Mutating a nanobody against an MmcQ/YjbR family protein

The surface this nanobody came to cover is a mostly helical patch, with leucines set among charged and polar side chains. It belongs to the target, an MmcQ/YjbR family DNA-binding protein from Fructilactobacillus lindneri. Every structure and outcome below was a computer prediction, and none was measured in a lab.

Target sequence: MITKKEVLDYVNDAYDTKPAYIFKKFPDYCVLKHTSNGKWYGIIMNVPEVKLGINGTAENYVIDLKVQKELVGLLQSKKGIFPAYHMNKEHWISVDLDIYENFKELKGLIDESYDLTS

Starting nanobody: QVQLVESGGGLVQAGGSLRLSCAASGRNVRLLAMGWFRQAPGKERDIVAAISINIDLTYYADSVKGRFTISRDNAKNTVYLQMNSLKPEDTAVYYCNAVYYDYSTRRYGKSWGQGTQVTVSS

Co-folded model of the target and the binder:
């Protein structure tokens, strides 16, 4: 399990990113943007399990990340990586933070999304 | 651009092993992923295995899980495909593929190797 706080601490340290809470209907959703140009490289959401295909009422944190189009299918083969919940499924994936275990790998995915959106 | 040089193909009896190598070279690029695809006569080119450079992630097609292993040598920009317990169905041309970012053009690119023949006899 990877926490929202761990992700936010990483992007603050690596990219000076502050989370932007811009969704009135979803106050816990936050956007990770480039400080230089405002482009989105991530969005953290708490998502009901039923929307992930899991029976239950609990919510899981997910992060949507942009990935190279050719890698979308490859990455979705990994446990805890799904087709993007909110963003364009052709270029984005969802990583379930409650399922995904390796934070070093997640940092690599975040770094890639940051570079793709530069 | 990234250039890919494959080696290690050949003829082997069923149950045998082969190790494919793919060396990547290029200036002013960042490798993102490398992988192996294969194409049998009259069939489409299918993914076999892939490795992400940035996050150290591997993928295997169901048909090769437990028999094939992809690995990389970071120092040499080389990926390997260790193929064990080979079957006649594994007969194909195996292509190396790389996905990269080119700092000179500021664009993503994809490169293919020339292919190496793997033939598994009964």
């Amino acid at each position: 399990m990877i926490t929202k706080k761990e992700v936010l601490d990483y992007v603050n340290d690596a990219y000076d990113t502050k989370p932007a809470y811009i969704f009135k209907k979803f106050p816990d959703y936050c956007v990770l943007k480039h400080t230089s140009n405002g482009k989105w490289y991530g969005i953290i959401m708490n998502v009901p399990e039923v929307k992930l295909g899991i029976n239950g009422t609990a919510e899981n944190y997910v992060i949507d990340l942009k990935v190279q189009k050719e890698l979308v299918g490859l990455l979705q083969s990994k446990k805890g990586i799904f087709p993007a919940y909110h963003m364009n499924k052709e270029h984005w994936i969802s990583v379930d933070l409650d399922i995904y275990e390796n934070f070093k790998e997640l940092k690599g995915l975040i770094d890639e999304s940051y570079d793709l959106t530069s | 651009q990234v250039q890919l040089v494959e080696s290690g193909g050949g003829l082997v009896q069923a149950g045998g092993s082969l190790r494919l190598s793919c060396a990547a070279s290029g200036r002013n690029v960042r490798l993102l992923a490398m992988g192996w695809f294969r194409q049998a006569p009259g069939k489409e080119r299918d993914i076999v295995a892939a490795i992400s450079i940035n996050i150290d992630l591997t993928y295997y097609a169901d048909s090769v899980k437990g028999r094939f292993t992809i690995s990389r040598d970071n120092a040499k920009n080389t990926v390997y495909l260790q193929m064990n317990s080979l079957k006649p169905e594994d007969t194909a041309v195996y292509y190396c593929n790389a996905v990269y970012y080119d700092y000179s053009t500021r664009r993503y690119g994809k490169s293919w190797g020339q292919g190496t023949q793997v033939t598994v006899s009964s």

Residues are numbered sequentially along each chain, without an antibody numbering scheme. All mutations were in the binder, and each variant was made from the best design so far.

The first variant combined L32R in CDR1 with Y108N in CDR3, two of the binder's three recognition loops. The starting design had no reliable placement on the target, so neither old residue had assignable contacts. The variant was predicted to bind worse and was dropped. It too lacked a clear placement, leaving the loss unexplained.

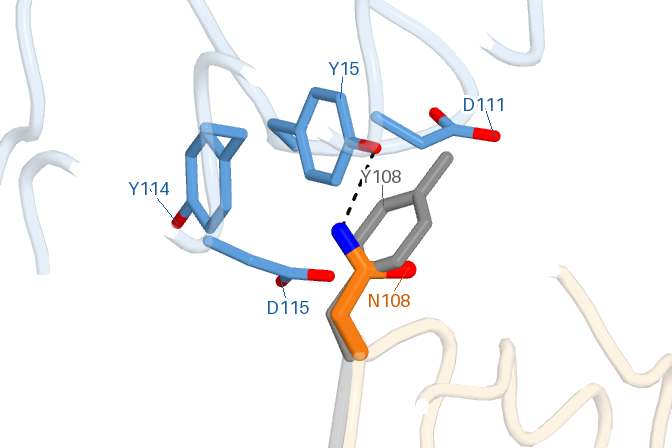
Y108N near target Tyr15, Asp111, Tyr114 and Asp115, with the old binder laid onto the new pose (in close-ups, the old side chain is gray, the new one orange and the target blue). Here and below, any dashes link polar atoms that lie close in one sampled model; some don't hold up in repeat predictions, and the text doesn't count them.

L32I came with Y59S in CDR2, again at positions without known partners. Predicted binding was worse, and the starting design stayed. With the complex still uncertain, contacts offered no explanation.

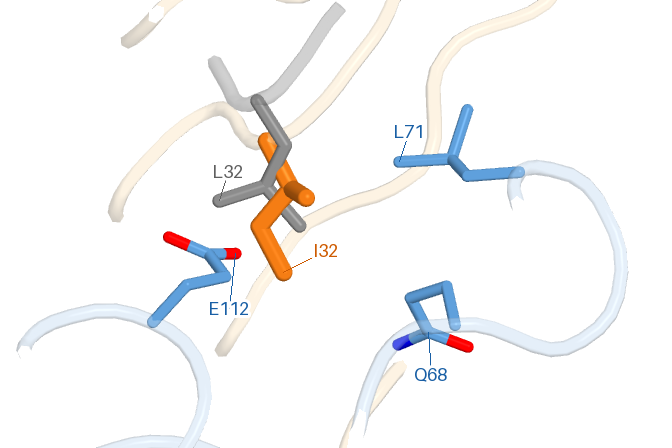
L32I beside target Gln68, Leu71 and Glu112.

S52I replaced a small polar CDR2 residue whose contacts were likewise unknown. This variant was predicted to bind better and became the best design so far. The binder now took a definite position, with its Ile52 against the target's Leu71, Leu74 and Leu75. A branched hydrocarbon probably covered these leucines better than a hydroxyl could.

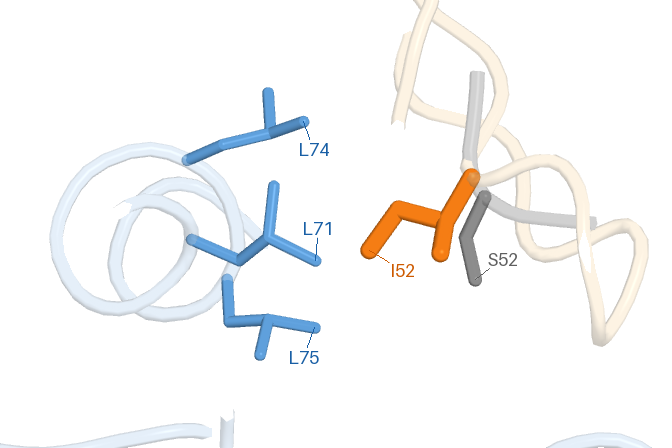
S52I with target Leu71, Leu74 and Leu75.

R30L in CDR1 was paired with L57R in CDR2. Binder Arg30 had only grazed target Gln68, whereas binder Leu57 lay against target Leu75, Lys78, Glu105 and Leu109. The pair was predicted to bind far worse and was discarded. No reliable placement remained. Putting a positive charge beside leucines and a lysine was a plausible cause, though the two mutations were not separated.

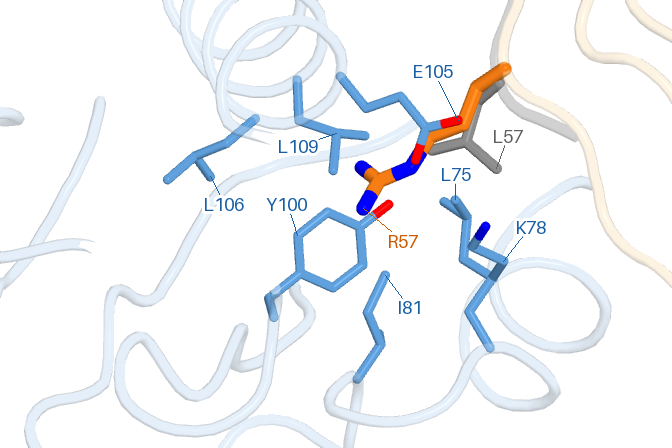
L57R laid onto the earlier design's pose, near target Leu75, Lys78, Glu105 and Leu109.

V99L lengthened a CDR3 residue that just reached the target's Glu70. Predicted binding was about the same, so it was not kept. The leucine rested on target Glu70 and Leu71, but the added contact brought no evident benefit.

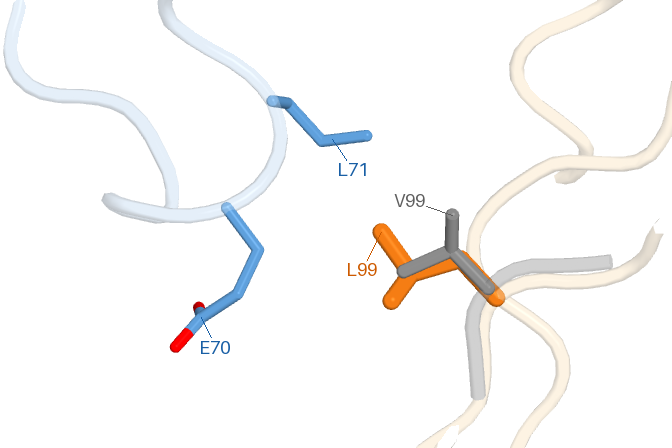
V99L beside target Glu70 and Leu71.

R30D reversed the charge of the arginine that brushed the target's Gln68. The variant was predicted to bind about as well and was set aside. The aspartate had no consistent partner, suggesting that this position contributed little in this arrangement.

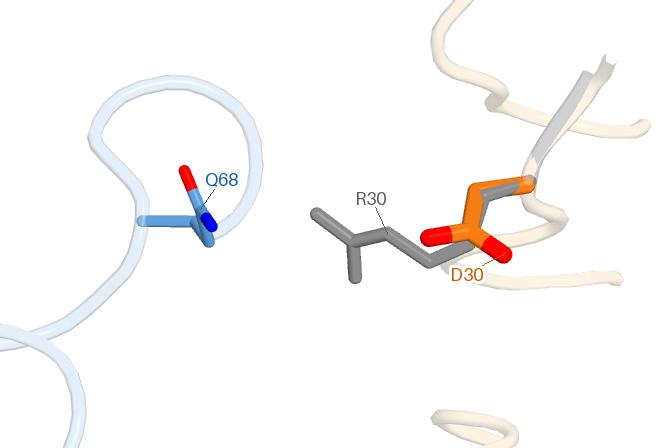
R30D near target Gln68.

L32N and Y59H came next. Binder Leu32 had lightly touched target Gln68 and Leu71, while binder Tyr59 lay across target Leu74, Ser77 and Lys78. The variant was predicted to bind worse and was dropped. The asparagine skimmed target Gln68 and Glu112, and the histidine kept only target Leu74. Binder Ala33 gained packing on target Leu71, but binder Leu57 and Tyr108 lost target Leu109 and Glu70, respectively. The smaller ring may have covered too little, although either mutation could have been responsible.

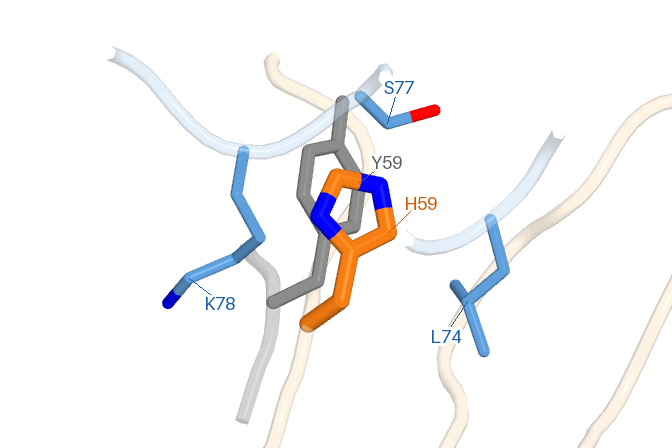
Y59H with target Leu74, Ser77 and Lys78.

L32T alone changed the leucine at the edge of the target's Gln68 and Leu71. Predicted binding worsened, and leucine stayed. The binder could no longer be placed with confidence, an effect those faint contacts did not readily explain.

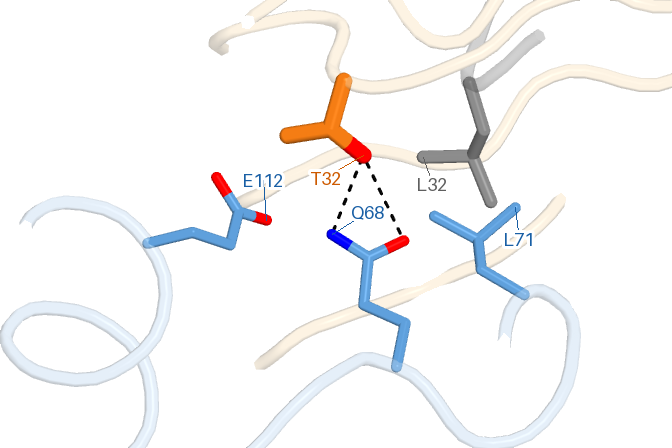
L32T near target Gln68, Leu71 and Glu112.

L57G removed the side chain nestled against the target's Leu75, Lys78, Glu105 and Leu109. It was predicted to bind far worse and was rejected. The complex lost its defined arrangement, probably because glycine left that surface uncovered and loosened the loop.

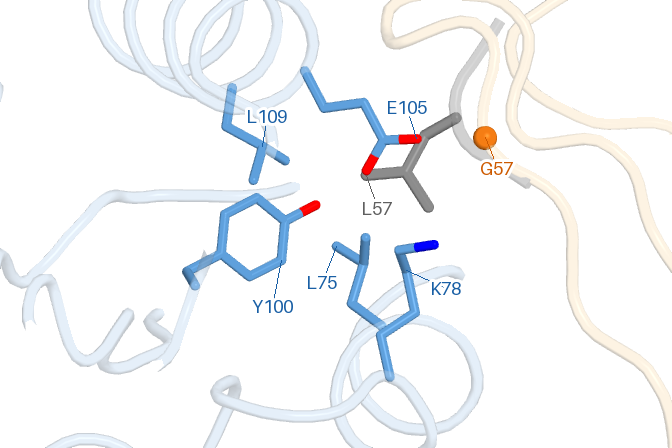
L57G among target Leu75, Lys78, Tyr100, Glu105 and Leu109.

A33R in CDR1 was combined with Y59H. The alanine had just reached target Leu71 and Leu74, and the tyrosine covered target Leu74, Ser77 and Lys78. Predicted binding was far worse, and neither was kept. No dependable pose emerged. Arginine may have suited the leucines poorly, but the histidine could have shared the blame.

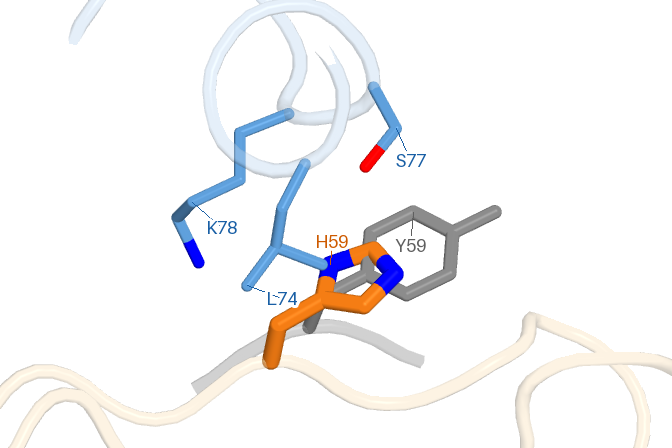
Y59H beside target Leu74, Ser77 and Lys78.

Y108K exchanged a ring resting on the target's Glu70 for a flexible, positive side chain. The variant was predicted to bind far worse and was discarded. It had no settled placement, suggesting that a possible charge pair could not substitute for the ring's broad surface.

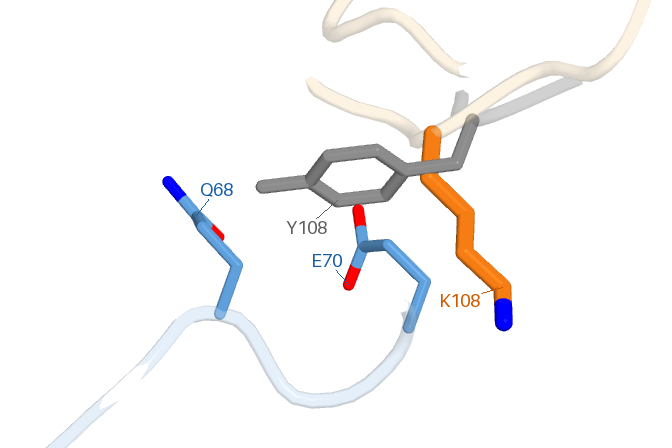
Y108K near target Gln68 and Glu70.

A33M and V99L enlarged two residues with marginal contacts, the alanine to target Leu71 and Leu74 and the valine to target Glu70. Together they were predicted to bind better, and both were carried forward. Each new side chain met target Leu71, and the leucine also met target Glu70. The binder shifted, its Arg30 forming salt bridges with target Glu112 and Asp115 and its Leu32 reaching that same glutamate. Binder Ala50 left target Leu74, and binder Ile52 left target Leu71 and Leu75. Since V99L alone had been neutral, methionine probably made the difference, by itself or in concert with the leucine.

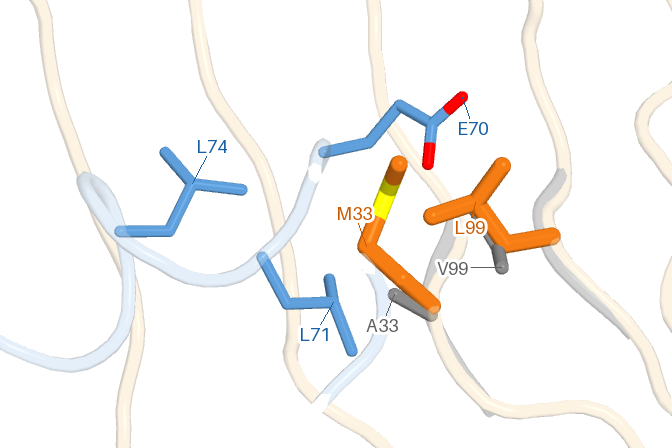
V99L and A33M near target Glu70, Leu71 and Leu74, with the old binder laid onto the new pose.

D56E and L57A altered neighbors in CDR2. The aspartate had made backbone hydrogen bonds to target Lys78 and Glu105, and the leucine lay on target Leu75 and Lys78. This pair was predicted to bind far worse and was dropped. The glutamate found no stable partner, and the alanine kept only the lysine. Binder Lys110 also replaced binder Leu99 against target Glu70. Shrinking position 57 may have hurt, as with glycine, but so may the lost hydrogen bonds.

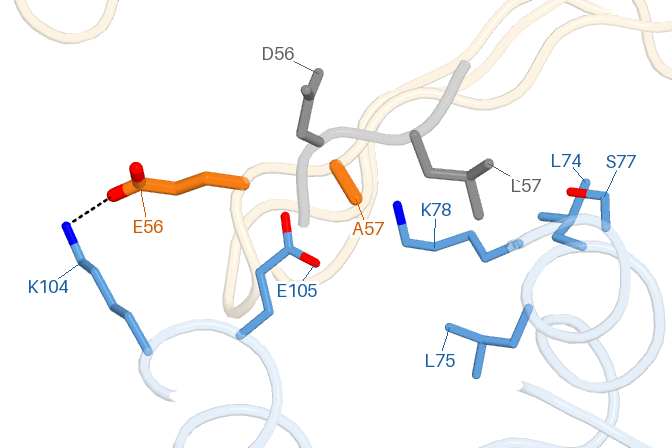
L57A and D56E with target residues including Leu75, Lys78 and Glu105.

Y59N and Y108F replaced two tyrosines. The first had rested on target Leu74, while the second touched target Gln68 and Leu116 and hydrogen-bonded to target Glu112. Predicted binding was worse, so both tyrosines stayed. The asparagine still reached target Leu74, and the phenylalanine met target Gln68, Asp115 and Leu116 without the hydrogen bond. Among other changes, binder Asn54 gained a bond to target Glu112 and binder Asp56 lost its backbone bonds. Either the missing ring at 59 or the missing hydroxyl at 108 could have mattered.

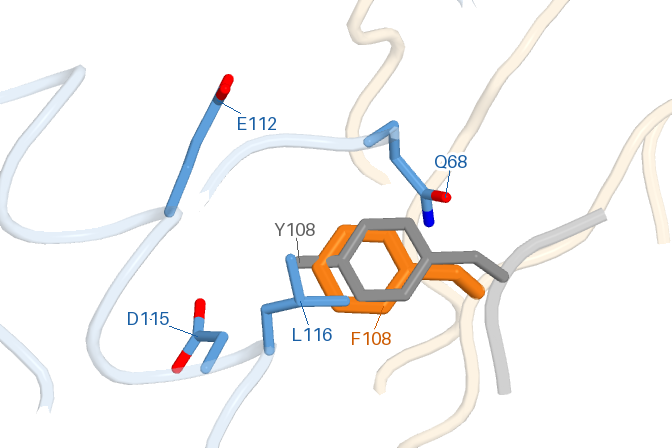
Y108F among target Gln68, Glu112, Asp115 and Leu116.

Y101R changed a CDR3 tyrosine with no lasting target contact. Predicted binding was essentially unchanged, and the mutation was not adopted. The arginine only grazed the target's Asp115, probably too little for their opposite charges to help.

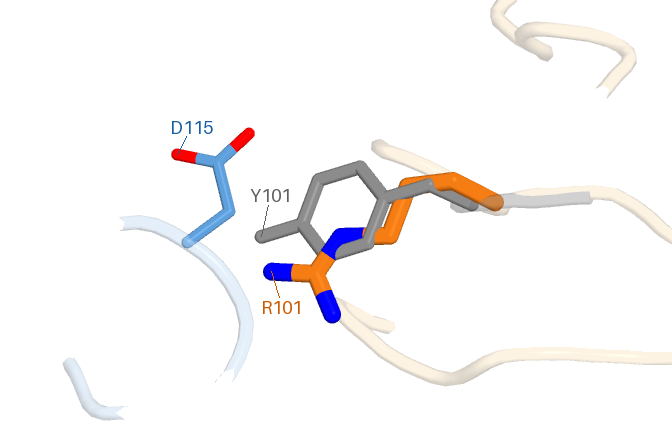
Y101R near target Asp115.

M33A and I52F shrank the methionine on the target's Leu71 and enlarged the isoleucine on the target's Leu74. The variant was predicted to bind far worse and was rejected. Its position on the target became uncertain. Losing the methionine's reach, fitting in a rigid ring, or both may have disrupted packing over the leucines.

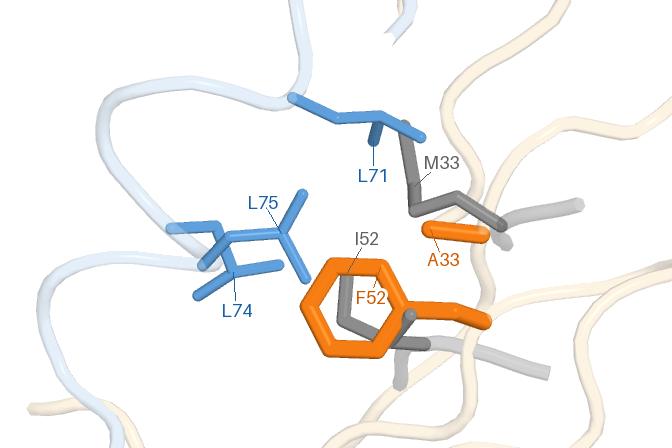
I52F and M33A with target Leu71, Leu74 and Leu75.

L32T was tried again, with the leucine now lying against the target's Leu71 and Glu112. It was predicted to bind better and joined the best design so far. The threonine hydrogen-bonded to target Gln68. The same mutation had hurt before A33M and V99L, so the shifted pose probably gave its hydroxyl a suitably placed partner.

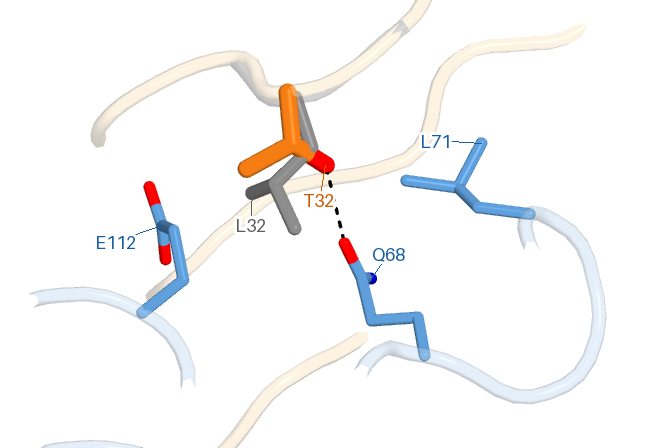
L32T with target Gln68, Leu71 and Glu112.

L57Y was combined with Y101R. The leucine had contacted target Leu75 and Lys78, and binder Tyr101 by now rested on target Asp115. The variant was predicted to bind better, and both mutations were kept. Binder Tyr57 lay along target Lys78 and made hydrogen bonds to target Ser77, including its backbone, while the arginine only brushed target Asp115. Binder Ile52 regained target Leu71 and Leu75, and binder Asn54 bonded to the backbone of target Gly108, although binder Asp56 and Tyr108 lost hydrogen bonds involving backbone. Tyrosine's mix of bulk and hydrogen bonding offered a plausible explanation, but neither mutation was tested alone on this design.

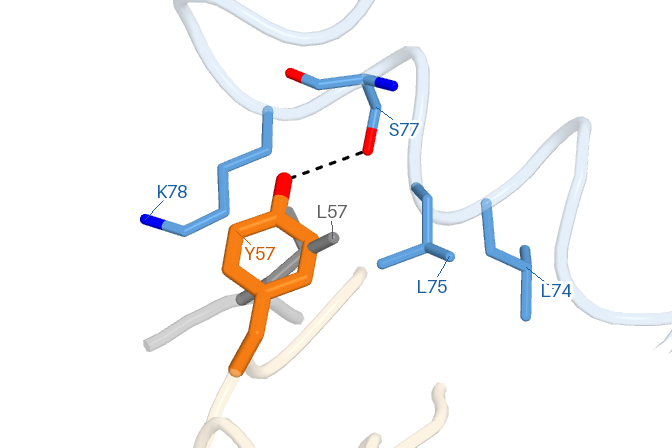
L57Y beside target Leu74, Leu75, Ser77 and Lys78.

That variant was the best overall. Carrying L32T, A33M, S52I, L57Y, V99L and Y101R, it had a confidently modelled interface and was predicted to bind far better than the start.

Final nanobody: QVQLVESGGGLVQAGGSLRLSCAASGRNVRLTMMGWFRQAPGKERDIVAAIIINIDYTYYADSVKGRFTISRDNAKNTVYLQMNSLKPEDTAVYYCNALYRDYSTRRYGKSWGQGTQVTVSS

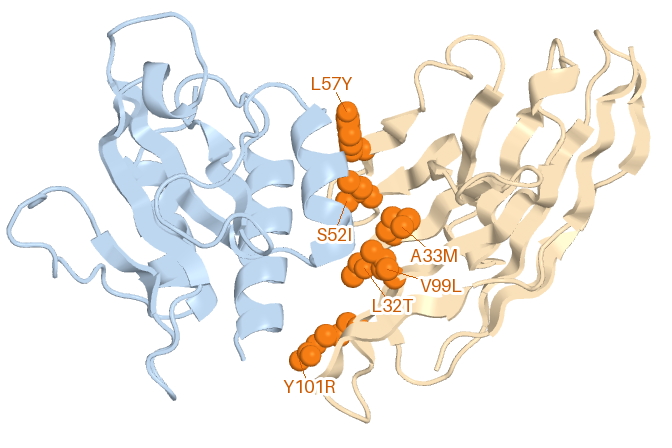
The final complex, with the target pale blue, the binder pale orange and side chains that differ from the start as orange spheres.

The predictions favored a binder that covered the target's Leu71, Leu74 and Leu75 with nonpolar surface, supplied here by its Met33, Ile52, Leu99, framework Ile47 and the ring of Tyr59. Beside these, binder Ile55 covered target Lys78, Glu105 and Leu109. Binder position 57 did best with a large uncharged side chain, and position 108 with tyrosine, which both packed and hydrogen-bonded. Matched polar groups lined the rim: binder Thr32 with target Gln68, binder Asn54 with target Glu112, binder Arg30 with target Glu112 and Asp115, and binder Lys110 with target Glu70.

The predictions disfavored glycine at binder position 57 and lysine at 108. Less certainly, because they came in pairs, they disfavored arginine at 33 or 57, alanine at 57, phenylalanine at 52, other replacements at 108 and smaller residues at 59. Threonine at 32 was favored only once Met33 and Leu99 were in place, so a rim residue was best judged again after the packing beside it had changed.